Swapping side chains on a nanobody against glycine cleavage system H protein

The target was a glycine cleavage system H protein from the Terrabacteria group: MTFEFEYPDNLRYTESHEYVRLEGEIATIGISSFAIRELGDIVFFELPKVGDTIVAGEPIGTVESVKAVAELYAPVSGTVTAQHGDVVDDPALVMDDPYDDGWLFQVRVDNPDTALAGTLGAGEYRARVEGEG

The starting nanobody was: QVQLQESGGGLVQAGGSLRLSCAVSGSISSVHATGWYRQAPGKQREFVASINHKGRTAYRDSVKGRFTISRDNAKNTVYLQMNSLKPEDTAVYYCNARKIVRGAPFDSENYWGQGTQVTVSS

In silico complex, binder last:
């Protein structure tokens, strides 16, 4: 059974199913509702540490579920400024609301004007994940 | 390739303890995570516990506080200490190892042992 998932229009998305909410120079990063359905029950995240430099497109961490272990990829380049401690302690919070309470970490982007260059809008992302089945 | 061999299963009375072992062929450091799953007759296989390459652990809620997963990298072995056993813990316990497949975000390589029977009598 395929659910139609909400993909908020104010977010940008990656082909590896991370999302970005950019507000000024601070990017808030998580995984999409599609990723959550595909992973199932998440047991924990390994997130980049505060102070780490990340480069768009590079692997930066992992997500582990009862079904799979997968890499997380950086959607933007910058310096990590926060991890969401509540989600690290209790990954089930992502299952309830990935886009608000379920954010994973924050990054101060290198250049806000170009930070989202490699990302997808909600319409394009929806088309890609609906085609994957 | 990774091969897994479980041992330590058996019959135990409720309230008792068992320690399962899983010998991992090759280097245990070559896999991202190892863990234990169980399957009771007529039920789907279910997650029990995992430990990743950095030593982080996760548990099924129904076993938290009773079961402890650990590993010994020098022996390439993963352990499951099972205390305060209940009849509902009766199942075949399978060792699992997972390797990340780069470029396949929801698909990991999974390796399974043949299982060891745990039976908890009331």
């Amino acid at each position: 059974m395929t659910f139609e998932f909400e993909y908020p229009d104010n977010l940008r998305y990656t082909e590896s199913h991370e999302y970005v909410r950019l507000e000024g120079e601070i990017a808030t990063i998580g995984i999409s509702s599609f990723a959550i359905r595909e992973l199932g029950d998440i047991v924990f995240f390994e997130l980049p540490k505060v102070g780490d430099t990340i480069v768009a497109g590079e692997p930066i961490g992992t997500v582990e579920s009862v079904k799979a272990v997968a890499e997380l990829y950086a959607p933007v380049s910058g310096t990590v400024t926060a991890q969401h401690g509540d989600v690290v302690d209790d990954p089930a919070l992502v299952m309830d609301d990935p886009y608000d309470d379920g954010w994973l970490f924050q990054v101060r982007v290198d250049n806000p004007d170009t930070a989202l260059a490699g990302t997808l809008g909600a319409g394009e992302y929806r088309a890609r994940v609906e085609g994957e089945g | 390739q990774v091969q897994l061999q479980e041992s330590g299963g058996g019959l135990v009375q409720a309230g008792g303890s068992l320690r399962l072992s899983c010998a991992v062929s090759g280097s245990i450091s070559s896999v991202h995570a190892t863990g234990w799953y169980r399957q009771a007759p007529g039920k789907q296989r279910e997650f029990v516990a995992s430990i990743n390459h950095k030593g982080r652990t996760a548990y099924r809620d129904s076993v938290k506080g009773r079961f402890t997963i650990s590993r010994d990298n020098a022996k390439n072995t993963v352990y499951l200490q099972m205390n305060s056993l209940k009849p509902e813990d009766t199942a075949v316990y399978y060792c699992n190892a997972r390797k990340i497949v780069r470029g396949a975000p929801f698909d990991s390589e999974n390796y399974w042992g043949q299982g060891t029977q745990v039976t908890v009598s009331s």

The site centered on the target's strand residues V43, F44, E46, T62, E64 and K67 through E71, with V66 in a loop and Y73 at the edge. Alongside lay a largely hydrophobic patch formed by H17 and the helical F34, A35, E38 and L39. The nanobody met this surface with all three CDR loops and its framework residues Y37 and F47. Numbering runs sequentially along each chain, without an antibody scheme.

Every structure and binding outcome here was predicted by computer, and none was measured. Each trial made swaps in the template, the best nanobody so far, and was compared with it.

The first trial, R98L in CDR3, came out about level by the score. Arginine had hydrogen-bonded to the target's V66 backbone and lain against K67 and V69, whereas leucine rested on K67 and A68. Nonpolar contact apparently could stand in for the polar bond. The template stayed unchanged.

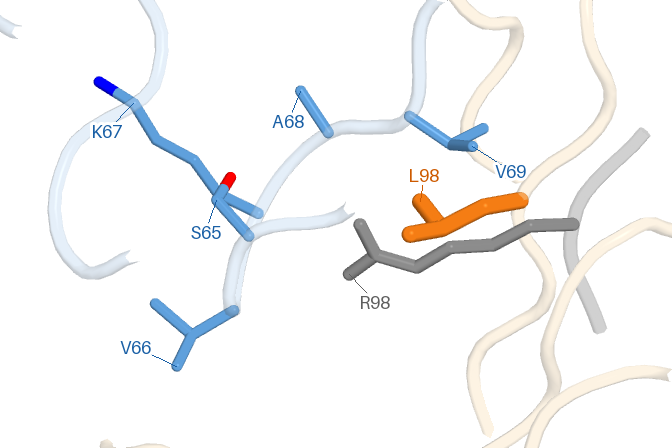
R98L beside target residues S65 through V69, with the old side chain gray, the new one orange and the target blue. These views use one predicted model apiece and draw its polar contacts as dashes; a bond that most other predictions lack is treated as absent in the text.

Next, G103R/F106L in CDR3 gave a better predicted binder. Glycine had only grazed the target's Y73, while R103 formed a backbone hydrogen bond with it. Leucine covered the same H17, F34, A35, E38 and L39 patch as phenylalanine. Either swap could have been responsible, and both entered the template.

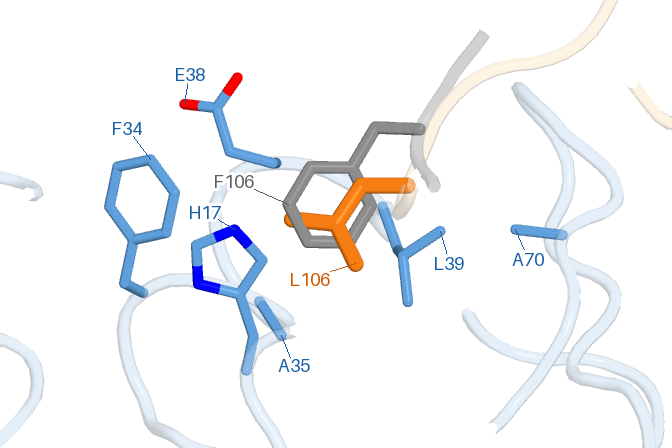
F106L with the target's H17, F34, A35, E38, L39 and A70.

H32Y/R56N, in CDR1 and CDR2, was inferior by the score. Tyrosine kept histidine's contacts with the target's T62 and V69 and added hydrogen bonds to E46 and T62, while asparagine stayed on F44. However, the binder's R98 and R103 lost their bonds to V66 and Y73. Those losses, or removing a positive charge near an acidic surface, may have outweighed the new bonds.

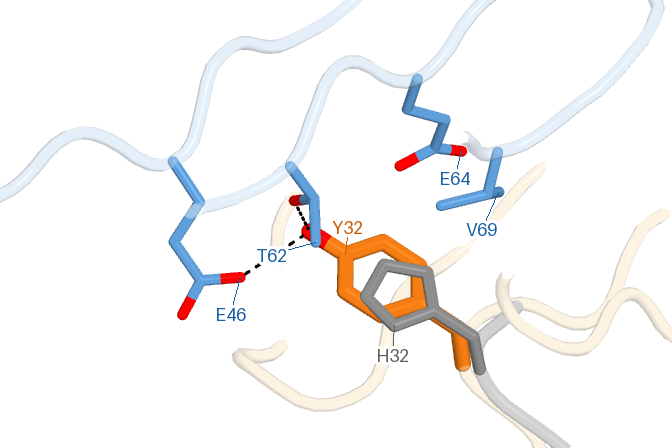
H32Y among target residues E46, T62, E64 and V69.

N52I/L106V made a far poorer predicted binder, and no reliable pose emerged. In CDR2, N52 had hydrogen-bonded to the target's E46, which an isoleucine side chain cannot do. Valine may also have been too short to reach the helical patch from position 106.

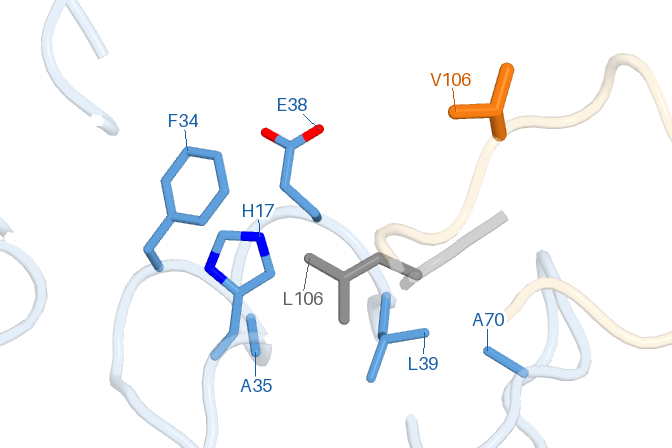
L106V, overlaid on the earlier pose, near the target's H17, F34, A35, E38, L39 and A70.

The CDR2 trial S50A/N52T/R56D was inferior by the score. Position 50 remained marginal, and T52 lay against the target's F44 instead of bonding to E46. D56 kept arginine's contact with F44 but brought a negative charge close to E46, so repulsion plausibly contributed.

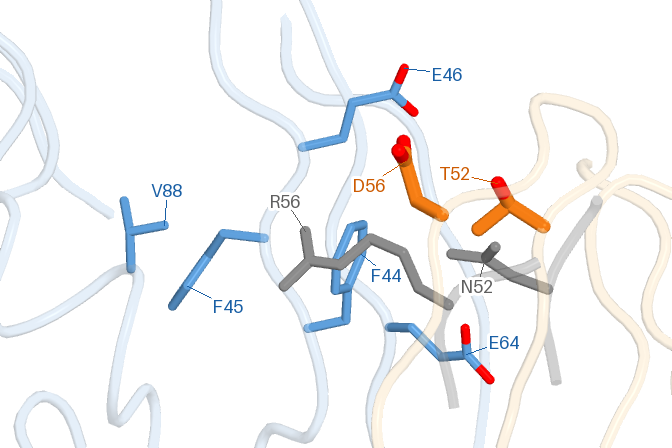
R56D and N52T with target residues F44, F45, E46, E64 and V88.

R98M alone produced a better predicted binder. Arginine's hydrogen bonds to the target's S65 and V66 backbone disappeared, as did its contact with V69, while methionine stayed against K67 and A68. A flexible, uncharged chain may have suited the space beside the positive K67. M98 joined the template.

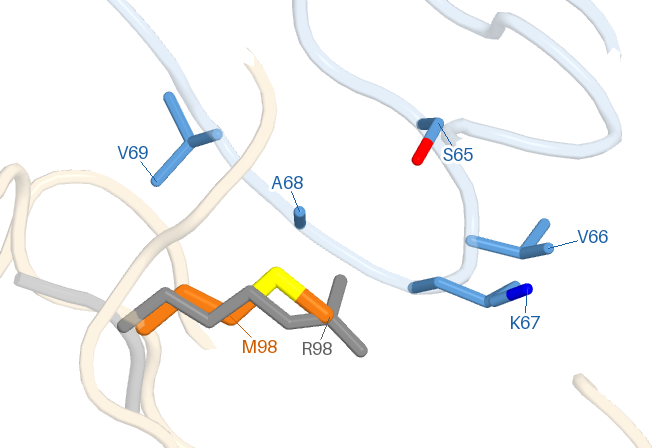
R98M along the target's S65 through V69.

With A58W in CDR2, the design was a poorer predicted binder. Tryptophan touched the target's V43 and F44, as alanine had, and added a hydrogen bond to the V43 backbone. The contacts did not explain the decline, though the large ring may have been hard to accommodate.

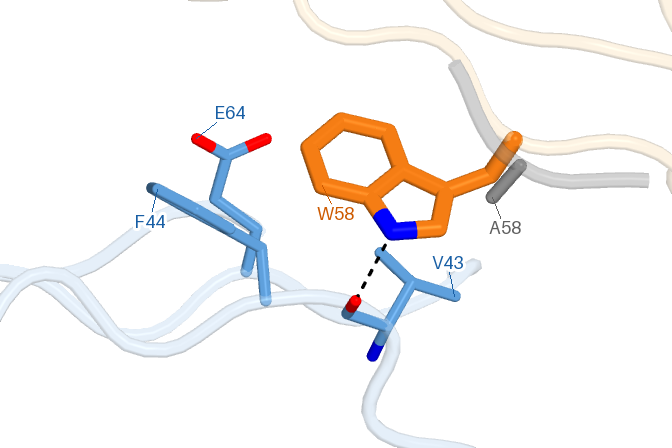
A58W near target residues V43, F44 and E64.

T57Y/M98V was far inferior by the score. Position 57, in CDR2, only brushed the target's F44 before and after. Valine touched V69 in place of methionine's K67 and A68, and the binder's R103 and S108 lost their bonds to Y73 and V69. The short, branched side chain may have unsettled CDR3, though this trial did not isolate it.

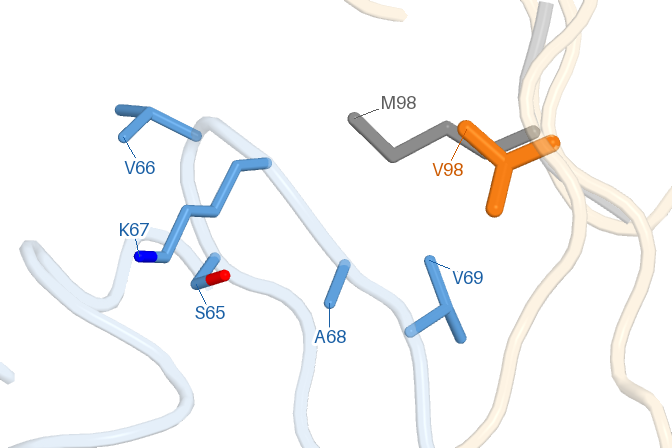
M98V beside the target's S65 through V69.

Then came P105Y/D107G/S108R in CDR3, a far poorer predicted binder with no dependable pose. P105 had rested on the target's S16, D107 had been peripheral, and S108 had sat against A68 and V69, bonding to the V69 backbone. Arginine may have crowded that spot, while losing proline and adding glycine could have loosened the loop.

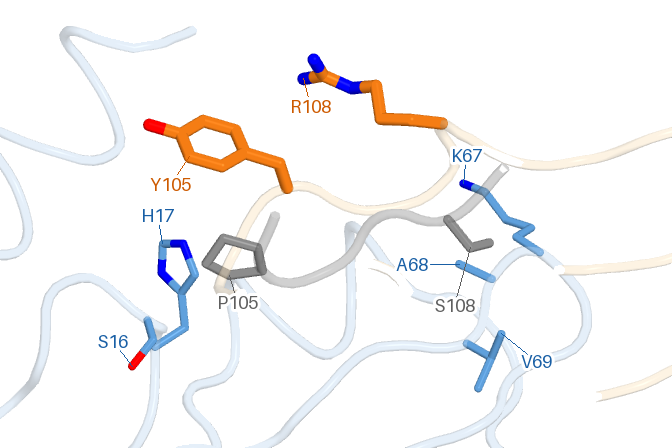
S108R and P105Y, placed on the earlier pose, with target residues S16, H17, K67, A68 and V69.

S50E/T57V/D107N was also far inferior by the score, and its pose was uncertain. None of the original residues had made more than glancing contact. Still, S50 in CDR2 lay near the target's E64, where a longer, negative side chain could have been both cramped and repelled.

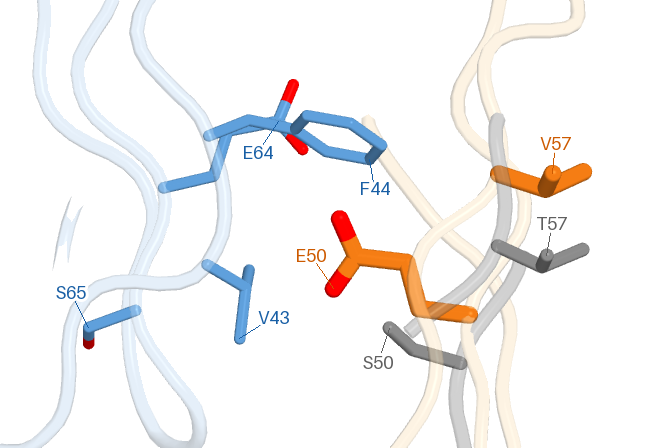
S50E and T57V with the target's V43, F44, E64 and S65.

H32Y/K54L/N110Q, with a swap in each CDR, was superior by the score. Tyrosine replaced histidine's bond to the target's E64 with one to E46 and lay across T62, E64 and V69. Leucine kept lysine's contact with E46 and added F44, a natural hydrophobic partner. Glutamine preserved the bond to the K67 backbone, and the binder's H53 gained one to E46. All three swaps were carried forward, though none could take sole credit, and H32Y had earlier been part of a losing pair.

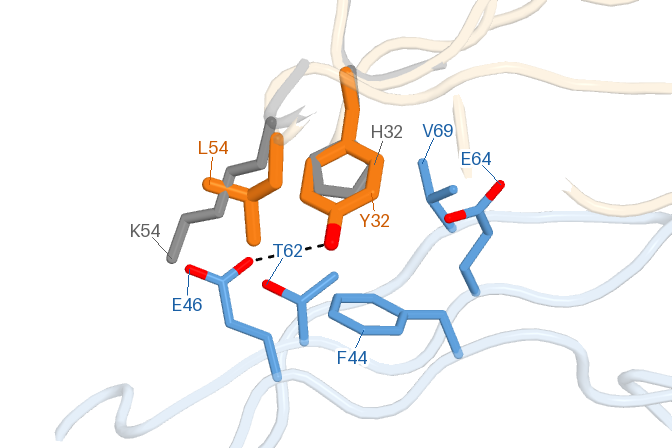
H32Y and K54L with target residues F44, E46, T62, E64 and V69.

The single swap M98I gave a far poorer predicted binder. Isoleucine touched the target's K67, A68 and V69, just as methionine did in this template, but the binder's R103 lost its hold on G57 and Y73. Isoleucine and valine both branch next to the backbone, unlike arginine, leucine and methionine, so that shape may have displaced the loop.

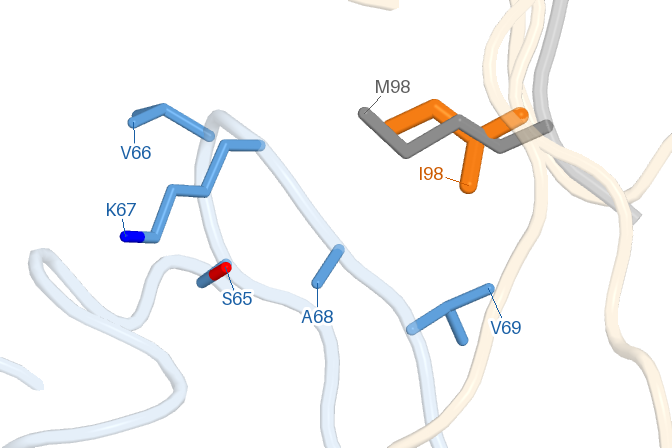
M98I alongside the target's S65 through V69.

K99I/L106Q in CDR3 proved far inferior by the score. Position 99 only skimmed the target's V69 in either form. Leucine had covered the helical patch and H17, whereas glutamine made no lasting contact, suggesting that a polar amide was ill suited to that surface.

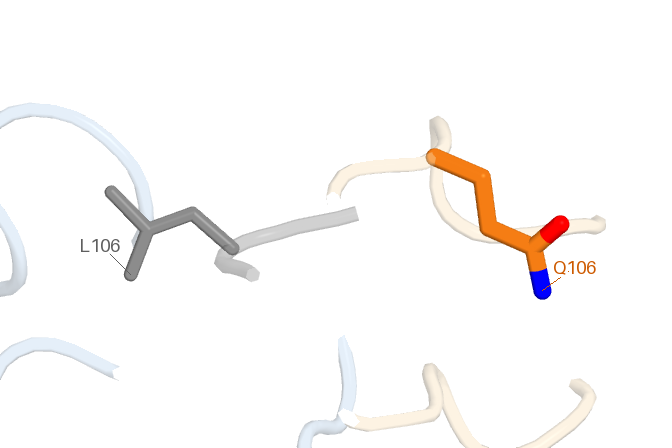
L106Q, with the old binder overlaid on the new pose and no target residue near enough to draw.

L54E/K99V/P105G yielded a poorer predicted binder. Glutamate gave up leucine's contact with the target's F44 and put a like charge beside E46, echoing R56D. Position 99 stayed peripheral, and glycine lost proline's contact with S16. Repulsion and a floppier CDR3 were both plausible causes.

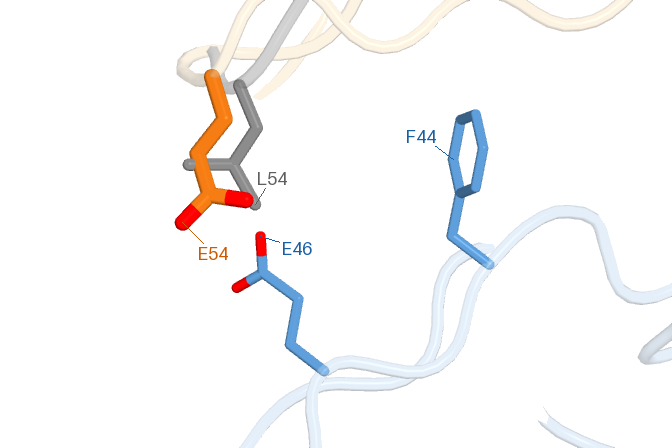
L54E near the target's F44 and E46.

By the score, P105L/Q110L was far inferior. L105 left the target's S16 for H17, A35, E38 and L39, while the binder's L106 lost F34, as though the leucines were competing for one patch. L110 still touched K67 but could not make glutamine's hydrogen bond to its backbone.

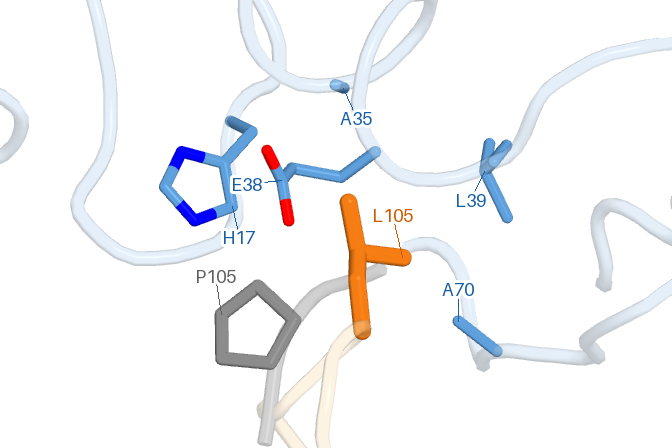
P105L, with the old binder overlaid on the new pose, near target residues H17, A35, E38, L39 and A70.

Y32H/R103G/D107E was an essentially equal predicted binder. Histidine bonded to the target's E64 in place of E46. Glycine lost arginine's bond to G57 and its packing against Y73, yet kept the backbone bond to Y73, and position 107 remained marginal. Unless the effects cancelled, neither Y32 nor the R103 side chain was essential. The template was retained.

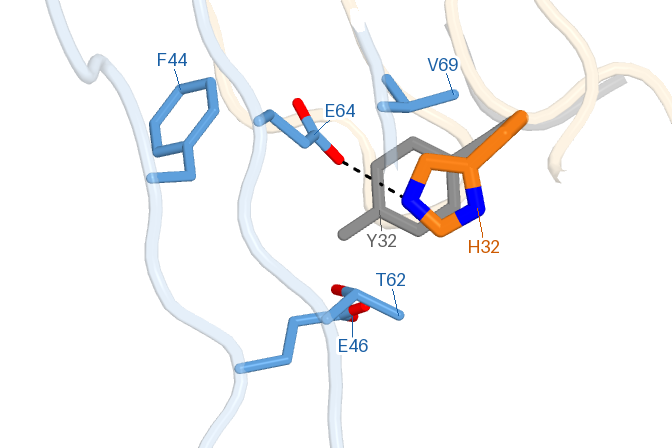
Y32H with the target's F44, E46, T62, E64 and V69.

The best design overall therefore carried H32Y/K54L/R98M/G103R/F106L/N110Q. It was a far better predicted binder than the start, with a confidently modelled interface.

Its sequence was: QVQLQESGGGLVQAGGSLRLSCAVSGSISSVYATGWYRQAPGKQREFVASINHLGRTAYRDSVKGRFTISRDNAKNTVYLQMNSLKPEDTAVYYCNAMKIVRRAPLDSEQYWGQGTQVTVSS

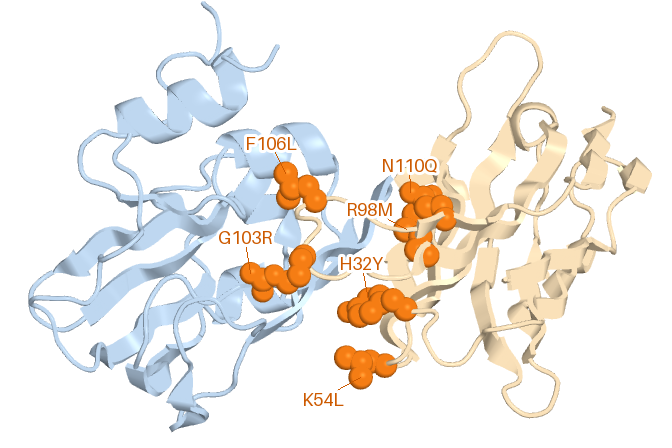
The final complex, with the target pale blue, the binder pale orange and side chains differing from the start as orange spheres.

In CDR3, the predictions favored methionine at binder position 98, against the target's K67 through V69, and a sizable hydrophobe such as leucine at 106, on the helical patch. The best design also kept P105 on S16, I100 on V69 and E71, a small serine at 108 bonding to the V69 backbone, and an amide at 110 bonding to the K67 backbone. Framework Y37 and F47 held the target's V66.

Around the target's F44, E46 and E64, the favored arrangement was tyrosine or histidine at binder position 32, hydrogen-bonding side chains at 52 and 53, leucine at 54, arginine at 56 and a small residue at 58. Many of these preferences rested on combined swaps, and the clearest single-swap warnings were isoleucine at 98 and tryptophan at 58. More tentatively, the predictions argued against a short or polar residue at 106, replacing P105, and negative charges at 50, 54 or 56, close to the target's own glutamates.